The target is bacterial ribonuclease Z: MSIELLNGNTLVFKVSENGEIGDLNVEGEVVNFVADMLDVNTEVIHLIKNNLIKFGESIYKRKGSFVIVSKISFDDSLNIVPTMQEAFDFIEMEEIERQLEL

The starting nanobody, numbered sequentially along its chain: EVQLVESGGGVVQPGGSLRLSCAASGFNFFLNDFYWYRQAAGIERELIASIDLFGDPFYVKSVKGRFTISRDNSENTMYLQMNSLRAEDTGLYYCAKSKLTLGFFGKPPSKDDLYWGQGTLVTVSS

Predicted structure:
């Protein structure tokens, strides 16, 4: 299980095929989150979808961004993109938008 | 380094109250589930309460209605409010977190998969 802190404030975490995530033992402030769900099938997605929505809501309340990397676009309320590069691009765009609204 | 430090234990009379704290460092507190275990003399540690990253609690029957687990993500601290204490609540109380984060959904962790604090002693006696 890999956890990466990128650009100082974005945490990338992998969701296993069982829907589990590893120890998030990362110091430092984390504002943005990317869930790598490329290995997660529709059956597991169904089991965890509501928790993903709740998690996303909590991150946006804290003025962060949450993006899921998956080939399956399973919910319109979540930010789901098919590649990691698109996830980082999405977060960058949202950070710019947050700065302009201030 | 993961650190969990319990405090708030002490001696109280039956029917009394104590509030335990678990101060955490070395990881992202708000992404984690937390647990309280207790150990009476001569027995294994037993789970008594847990709280997931969403703030949803679980209690074993022996403490349900008397104990309240909570978390303060801004202070990186978990709490256990213990009311209506009984002699059988005497023991060493440990906070714990999983080496595997199960916050999106999950099963209770094996004890071998936990980081542990050092414990705080609660004694309920006349």
């Amino acid at each position: 299980m890999s956890i990466e802190l990128l650009n100082g404030n974005t945490l990338v975490f992998k969701v296993s095929e069982n829907g589990e995530i590893g120890d998030l033992n990362v110091e430092g402030e984390v504002v943005n989150f990317v869930a790598d769900m490329l290995d997660v099938n529709t059956e597991v997605i169904h089991l965890i979808k509501n928790n993903l929505i709740k998690f996303g809501e909590s991150i946006y309340k804290r003025k962060g961004s949450f993006v899921i990397v998956s080939k399956i676009s399973f919910d319109d309320s979540l930010n789901i993109v098919p590649t990691m590069q698109e996830a980082f691009d999405f977060i960058e765009m949202e950070e710019i938008e947050r700065q302009l609204e201030l | 380094e993961v650190q969990l430090v319990e405090s708030g234990g002490g001696v109280v009379q039956p029917g009394g109250s104590l509030r335990l704290s678990c101060a955490a460092s070395g990881f992202n507190f708000f992404l984690n589930d937390f647990y309280w275990y207790r150990q009476a003399a001569g027995i294994e540690r037993e789970l008594i309460a847990s709280i997931d990253l969403f703030g949803d609690p679980f209690y074993v029957k022996s403490v349900k209605g008397r104990f309240t687990i909570s978390r303060d993500n801004s202070e990186n601290t978990m709490y256990l409010q213990m009311n209506s204490l009984r002699a059988e609540d005497t023991g060493l109380y440990y906070c714990a977190k999983s080496k595997l984060t199960l916050g999106f959904f999950g099963k209770p962790p094996s004890k071998d998969d936990l980081y542990w604090g050092q414990g705080t002693l609660v004694t309920v006696s006349s």

All structures and binding changes here are computer predictions, with nothing measured in the lab.

What does F27Y/F54Q/K99Y do to the nanobody? F27 rests on target N25, F54 covers target N51, K54 and F55, and K99 shares a backbone hydrogen bond with target D23. The result is a predicted loss, with no reliable pose. Glutamine may be too polar to replace the ring lying on the target helix.

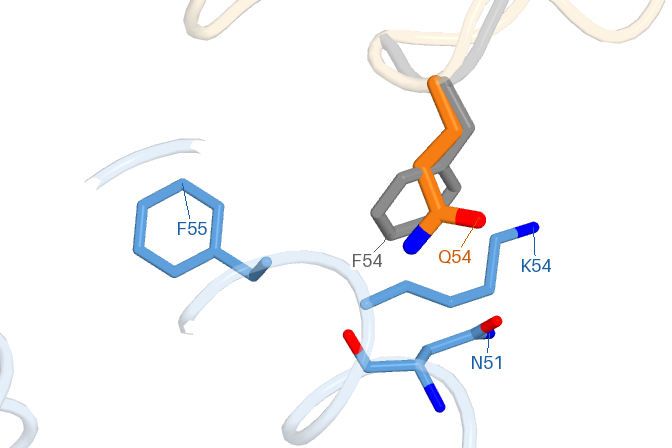
F54Q is overlaid on the earlier pose, with the old side chain gray, the new one orange and target N51, K54 and F55 blue. Here and below, any dashes link polar atoms that lie close in one sampled model; the text goes by what most predictions agree on, which may be fewer bonds.

How does the start respond to D56N/G103D/F104M? D56 forms a salt bridge with target K54, G103 has no steady partner, and F104 sits in a largely hydrophobic pocket of target F13, I21, N51, L52 and F55. Predicted binding falls. The pose is uncertain, though neutralizing D56 would forfeit its salt bridge.

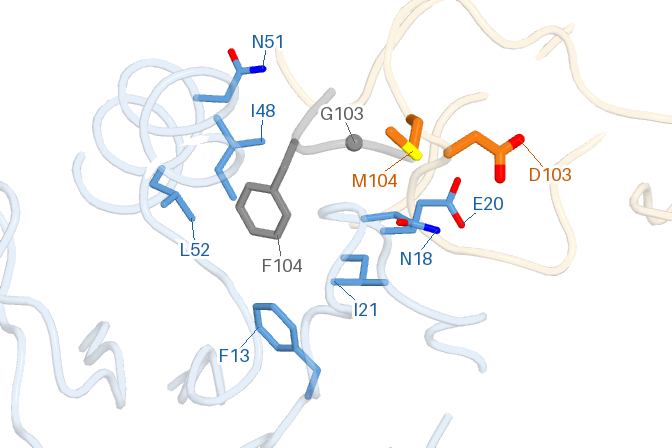
F104M/G103D is overlaid on the earlier pose near target F13, E20, I21 and N51.

What about F30Y/L102H/F104Y? F30 in CDR1 lies against target F33, I59 and R62, while in CDR3, L102 meets target E20 and F104 fills the pocket. This too is a predicted loss, without a dependable pose. All three replacements add polar groups, which may be costly to bury.

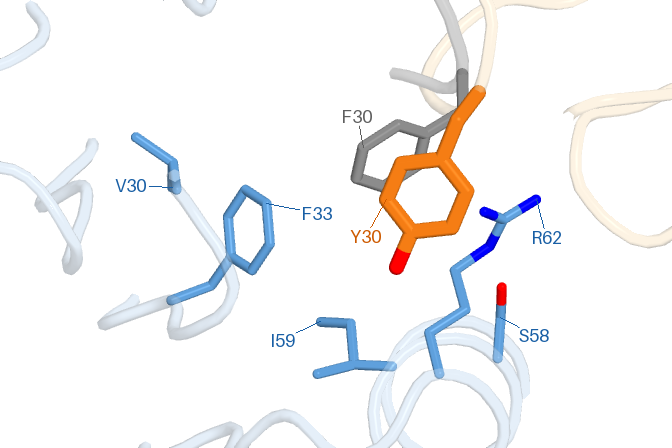
F30Y is shown with target F33, I59 and R62.

Does N28I/F30R/F104L suit the target? N28 only grazes target L24, V26, G28 and V30, and both phenylalanines occupy hydrophobic sites. The variant takes a predicted loss and cannot be placed with confidence. Arginine near target R62 could be repelled.

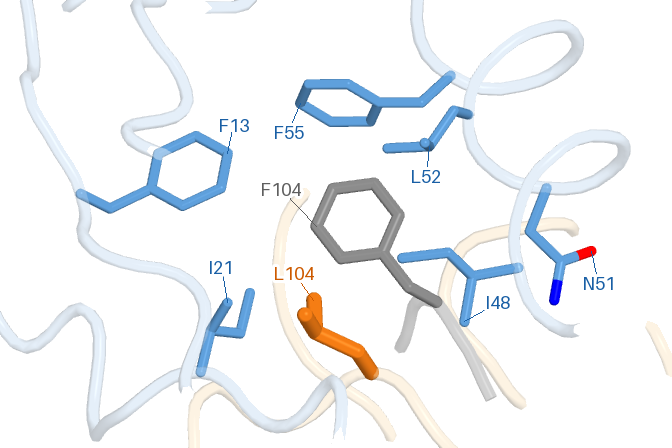
F104L is overlaid on the earlier pose among target F13, I21, L52 and F55.

And with serine instead, in N28I/F30S/F104L? The same starting contacts are at stake, including F30's with target F33, I59 and R62. Again there is a predicted loss and no clear pose, so charge repulsion alone seems unlikely to explain both rounds.

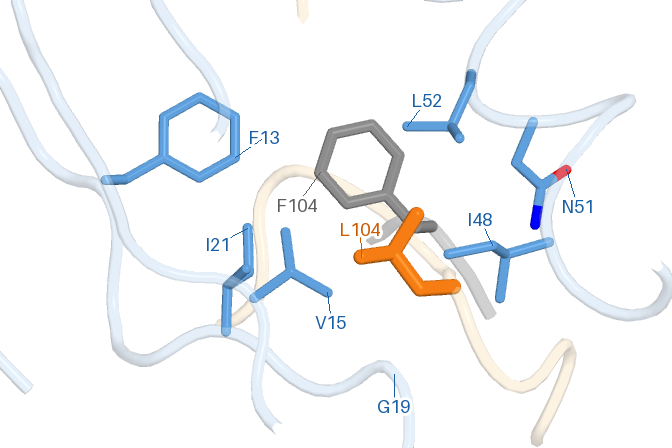
F104L appears with target F13, V15, I21 and I48.

What happens with F30S/F105G? Besides F30's patch, this involves F105's contact with target G19 and I48. A predicted loss leaves the start as the running best. No trustworthy pose emerges, but removing both rings probably strips away useful hydrophobic surface.

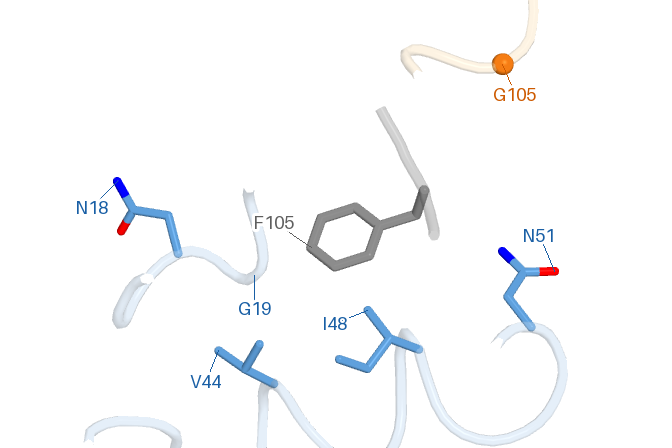
F105G is overlaid on the earlier pose near target N18, G19 and I48.

How does N28I/G103N fare? N28 skims the target loop around V26, and G103 holds no lasting contact. The predicted gain is large, and this becomes the running best. I28 nestles against target V26 and V30 and makes a backbone hydrogen bond with V26. Binder L102 picks up target F13, I21 and L24, although K97's salt bridge to target D23 goes. Since N103 finds no steady partner, isoleucine's fit against the valines is the likelier cause, but the mutations are not tested separately.

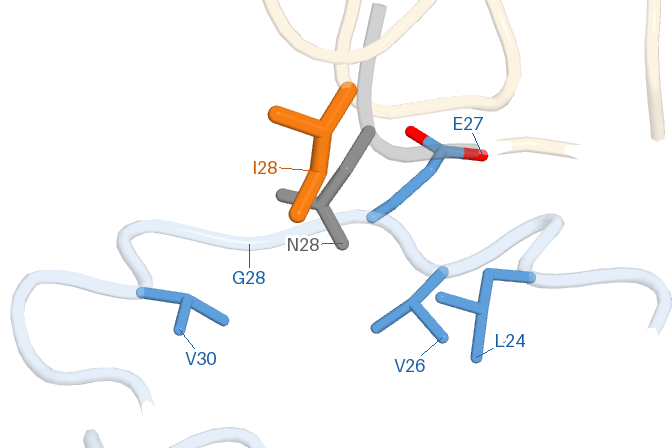
N28I is shown beside target V26, E27 and V30.

Where does L100V/F104L/F105L take this design? L100 brushes target I21, F104 fills the pocket, and F105 touches target N18, G19, L47 and I48. A large predicted gain carries all three forward. V100 stays peripheral, the leucines keep most of the rings' contacts, and binder K99 and T101 gain hydrogen bonds to the backbone of target D23 and L24. Smaller hydrophobic side chains may let CDR3 settle better. F104L is thus tolerable here, which casts suspicion on the F30 mutations that accompany it earlier.

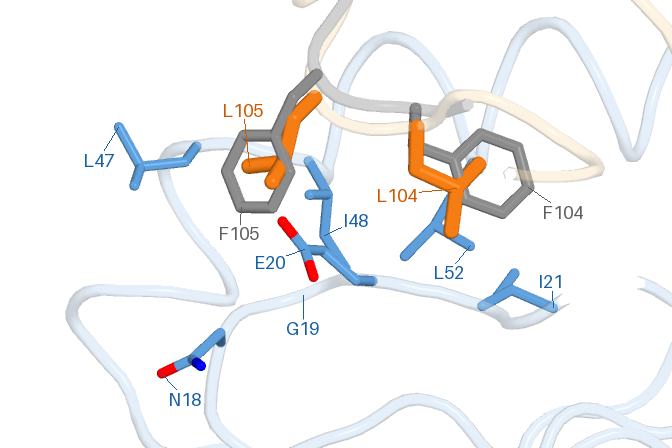
F104L/F105L appears with target G19, I21, L47, I48 and L52.

What comes of T101I/N103M/L104I? T101 hydrogen-bonds to the backbone of target L24, N103 lightly touches target N51, and L104 holds the pocket. The predicted loss is large. M103 takes over the pocket, I104 moves to target G19, L47 and I48, and binder L102 leaves target F13, I21 and F55. The loop seems to slip by one residue, and I101 lacks threonine's hydrogen-bonding hydroxyl.

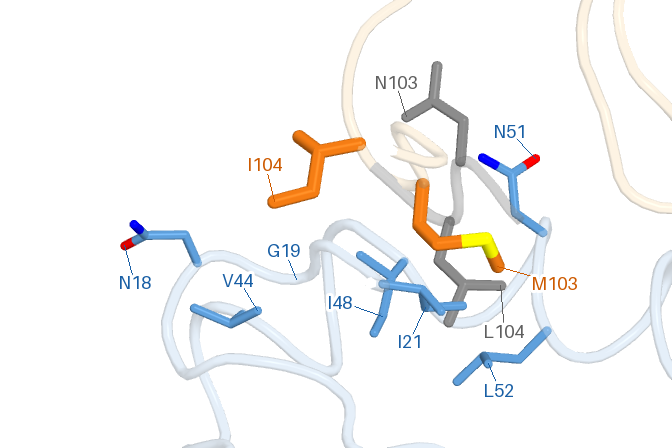
L104I/N103M is shown near target G19, I21, I48 and N51, with the old binder overlaid on the new pose.

How about F30H/N103D? F30 leans on target F33, I59 and R62, and N103 sits at the edge of target N51. Predicted binding drops sharply. H30 loses target I59, and binder K99 loses its backbone bond to target D23. Histidine may be too polar for this patch, though D103's new charge could also matter.

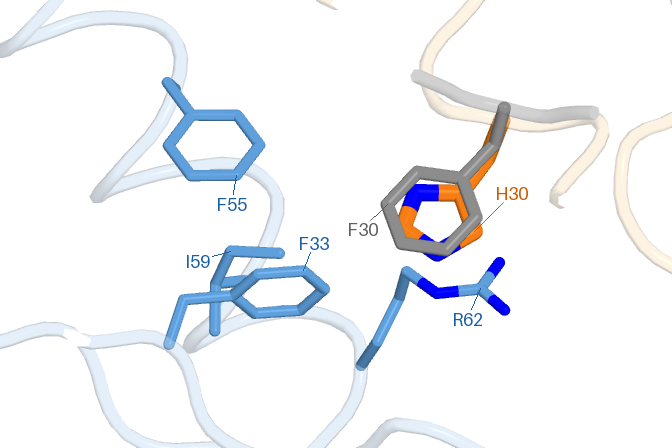
F30H is drawn with target F33, F55, I59 and R62.

What does T101R/N103L/Y115R bring? T101 and Y115 hydrogen-bond to target L24 and D23 respectively, while N103 grazes target N51. It brings a large predicted loss. R115 forms a salt bridge with target D23 and L103 reaches target L47 and I48, but R101 abandons target L24 for E20. The new contacts apparently cannot make up for the lost bonds to the target's backbone.

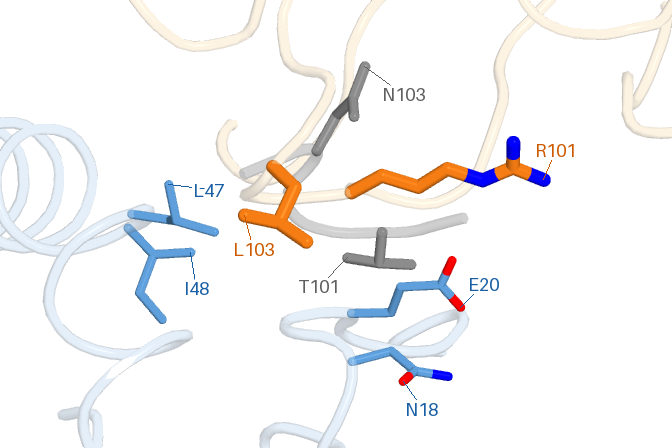
T101R/N103L appears near target E20, L47 and I48, with the old binder overlaid on the new pose.

What follows from F30S/P57T/L105G? F30 covers the patch around target F33, P57 has no regular contact, and L105 meets target G19, L47 and I48. A heavy predicted loss follows, with no reliable pose. As before, emptying positions 30 and 105 probably costs too much packing.

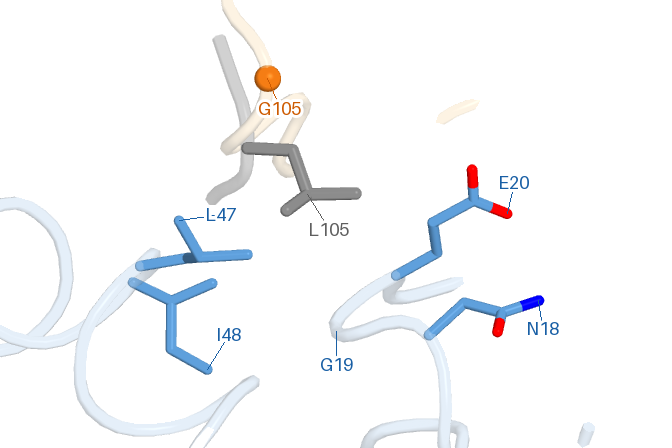
L105G is shown with target G19, L47 and I48.

How does D56Y/N103H compare with the running best? D56 pairs with target K54, and N103 brushes target N51. It shows a large predicted loss. Y56 finds no steady partner, H103 turns to target E20, and binder F54 and L104 lose their packing against target N51. Both the missing salt bridge and a disturbed CDR3 are plausible causes.

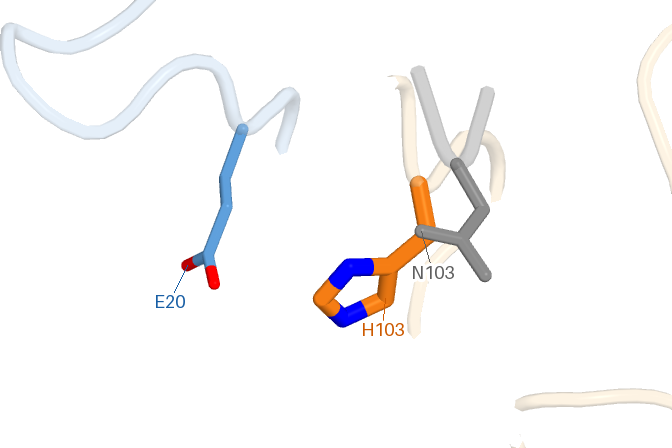
N103H is drawn beside target E20.

And F54H/K99R/L105I? F54 spans target N51, K54 and F55, K99 bonds to the backbone of target D23, and L105 touches target G19, L47 and I48. The predicted loss is steep. H54 gives up target N51, R99 only skims target D23, and I105 loses target L47, suggesting that several small misfits add up.

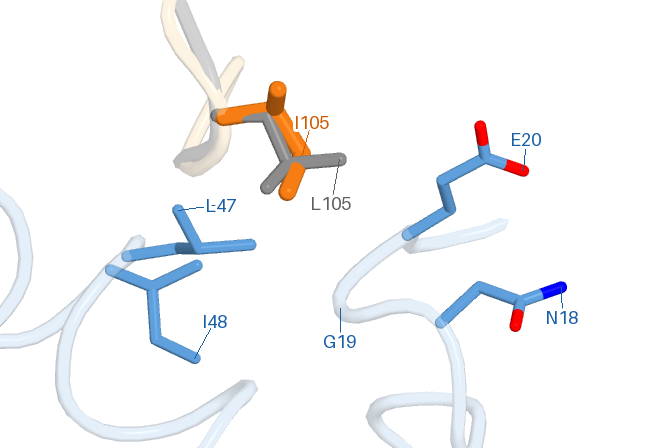
L105I appears with target G19, L47 and I48.

What is the effect of F30L/L53I/N103D? F30 sits firmly on its patch, while L53 and N103 graze target F55 and N51 respectively. Predicted binding falls a long way. I53 and D103 remain marginal, and L30 scarcely reaches target F33, I59 and R62. Leucine may lack the ring's reach, although N103D again clouds the comparison.

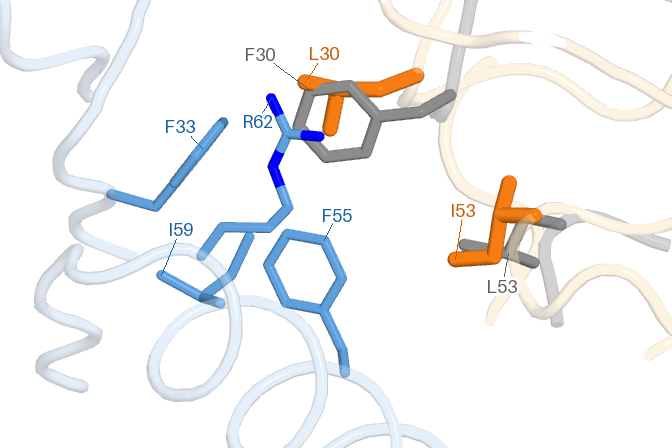
F30L/L53I is shown with target F33, F55, I59 and R62.

How does V100E/L102M/L104F turn out? V100 brushes target I21, L102 lies on target F13, I21 and F55, and L104 occupies the pocket. It yields a predicted gain and becomes the running best. E100 hydrogen-bonds to the backbone of target I21 and G22, M102 keeps target F13 and F55, and the restored F104 reaches those same rings. Added hydrogen bonds and a fuller pocket may both contribute.

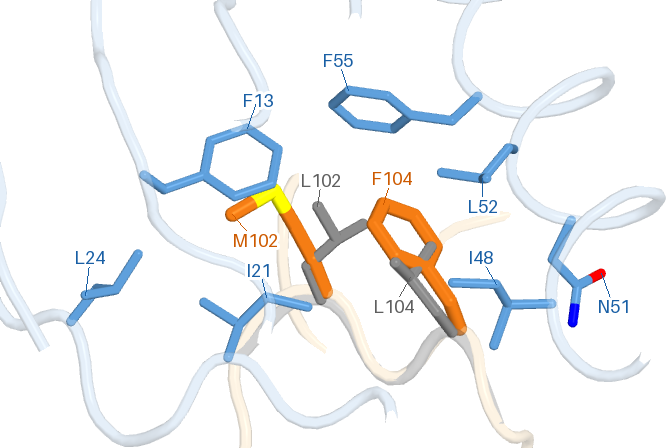
L104F/L102M is drawn among target F13, I21, L52 and F55.

What does F104N/L105S/Y115H do from here? F104 fills the pocket, L105 covers target G19, L47 and I48, and Y115 bonds to target D23. The outcome is a large predicted loss, and the pose shifts. H115 keeps the bond, but N104 moves to target N18 and L47, and S105 disengages. Small polar residues seem poorly suited to this hydrophobic surface.

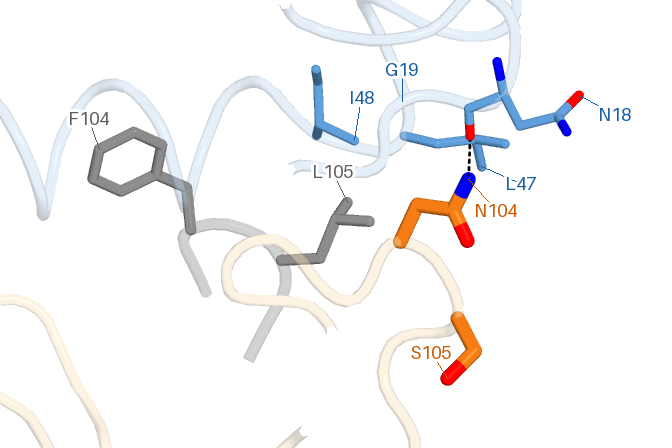
F104N/L105S appears near target N18, G19, L47 and I48, with the old binder overlaid on the new pose.

What of F54P/K97L/T101E? F54 lies on the target helix, K97 grazes target D23, and T101 bonds to the backbone of target G22 and L24. This gives a large predicted loss with no dependable pose. Proline may distort CDR2, and glutamate is probably too long to copy threonine's bonds.

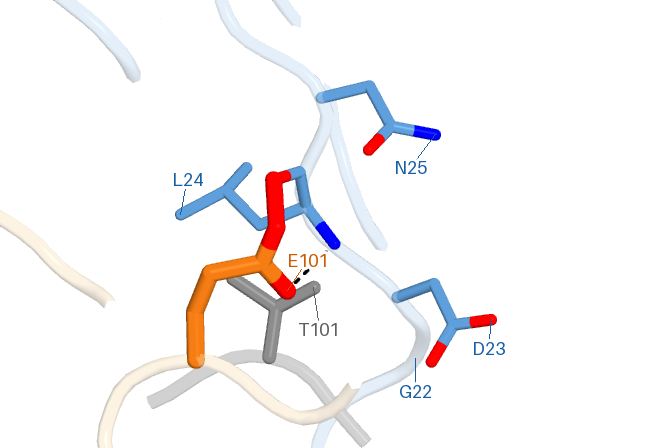
T101E is shown with target G22, D23, L24 and N25.

Where does E100V/M102G lead? E100 bonds to the backbone of target I21 and G22, and M102 rests on target F13 and F55. It leads to a large predicted loss. V100 touches only target E20, and G102 trades side-chain packing for a backbone bond to target I21. Valine is tolerated earlier, so glycine is a likely contributor alongside the loss of glutamate's bonds.

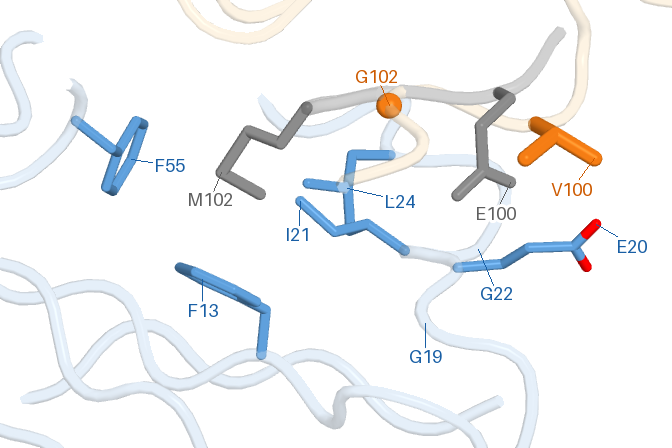
E100V/M102G is drawn with target F13, E20, I21, G22 and F55.

The overall best, a large predicted gain over the start, carries N28I/L100E/L102M/G103N/F105L: EVQLVESGGGVVQPGGSLRLSCAASGFIFFLNDFYWYRQAAGIERELIASIDLFGDPFYVKSVKGRFTISRDNSENTMYLQMNSLRAEDTGLYYCAKSKETMNFLGKPPSKDDLYWGQGTLVTVSS

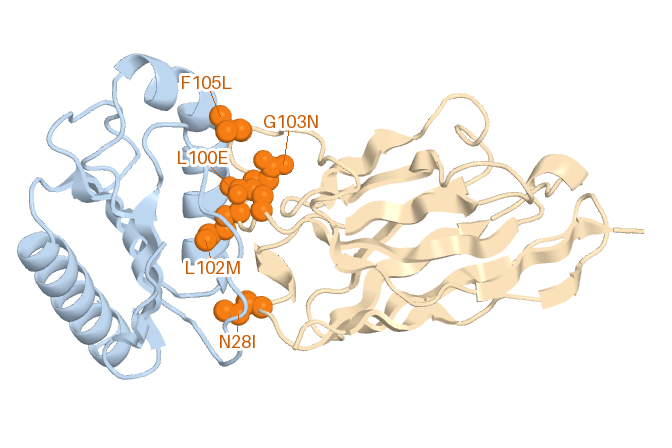
The final complex shows the target in pale blue and the binder in pale orange, with side chains that differ from the start as orange spheres.

The predictions favor a CDR3 that combines hydrophobic packing with hydrogen bonds to the target's backbone. Binder position 104 suits phenylalanine or leucine in the pocket around target I21 and L52, flanked by methionine or leucine at 102 and leucine at 105. Binder K99, E100 and T101 bond along target I21 to L24, supported by binder Y115 on target D23. Elsewhere, the favored binder has I28 against target V26 and V30, phenylalanines at 30 and 54, and D56 opposite target K54.

Because mutations come in groups, these preferences are inferences. On that footing, the predictions argue against replacing binder F30, F54, D56 or T101, putting glycine or small polar residues at 102, 104 or 105, and placing acidic or bulky side chains at 103.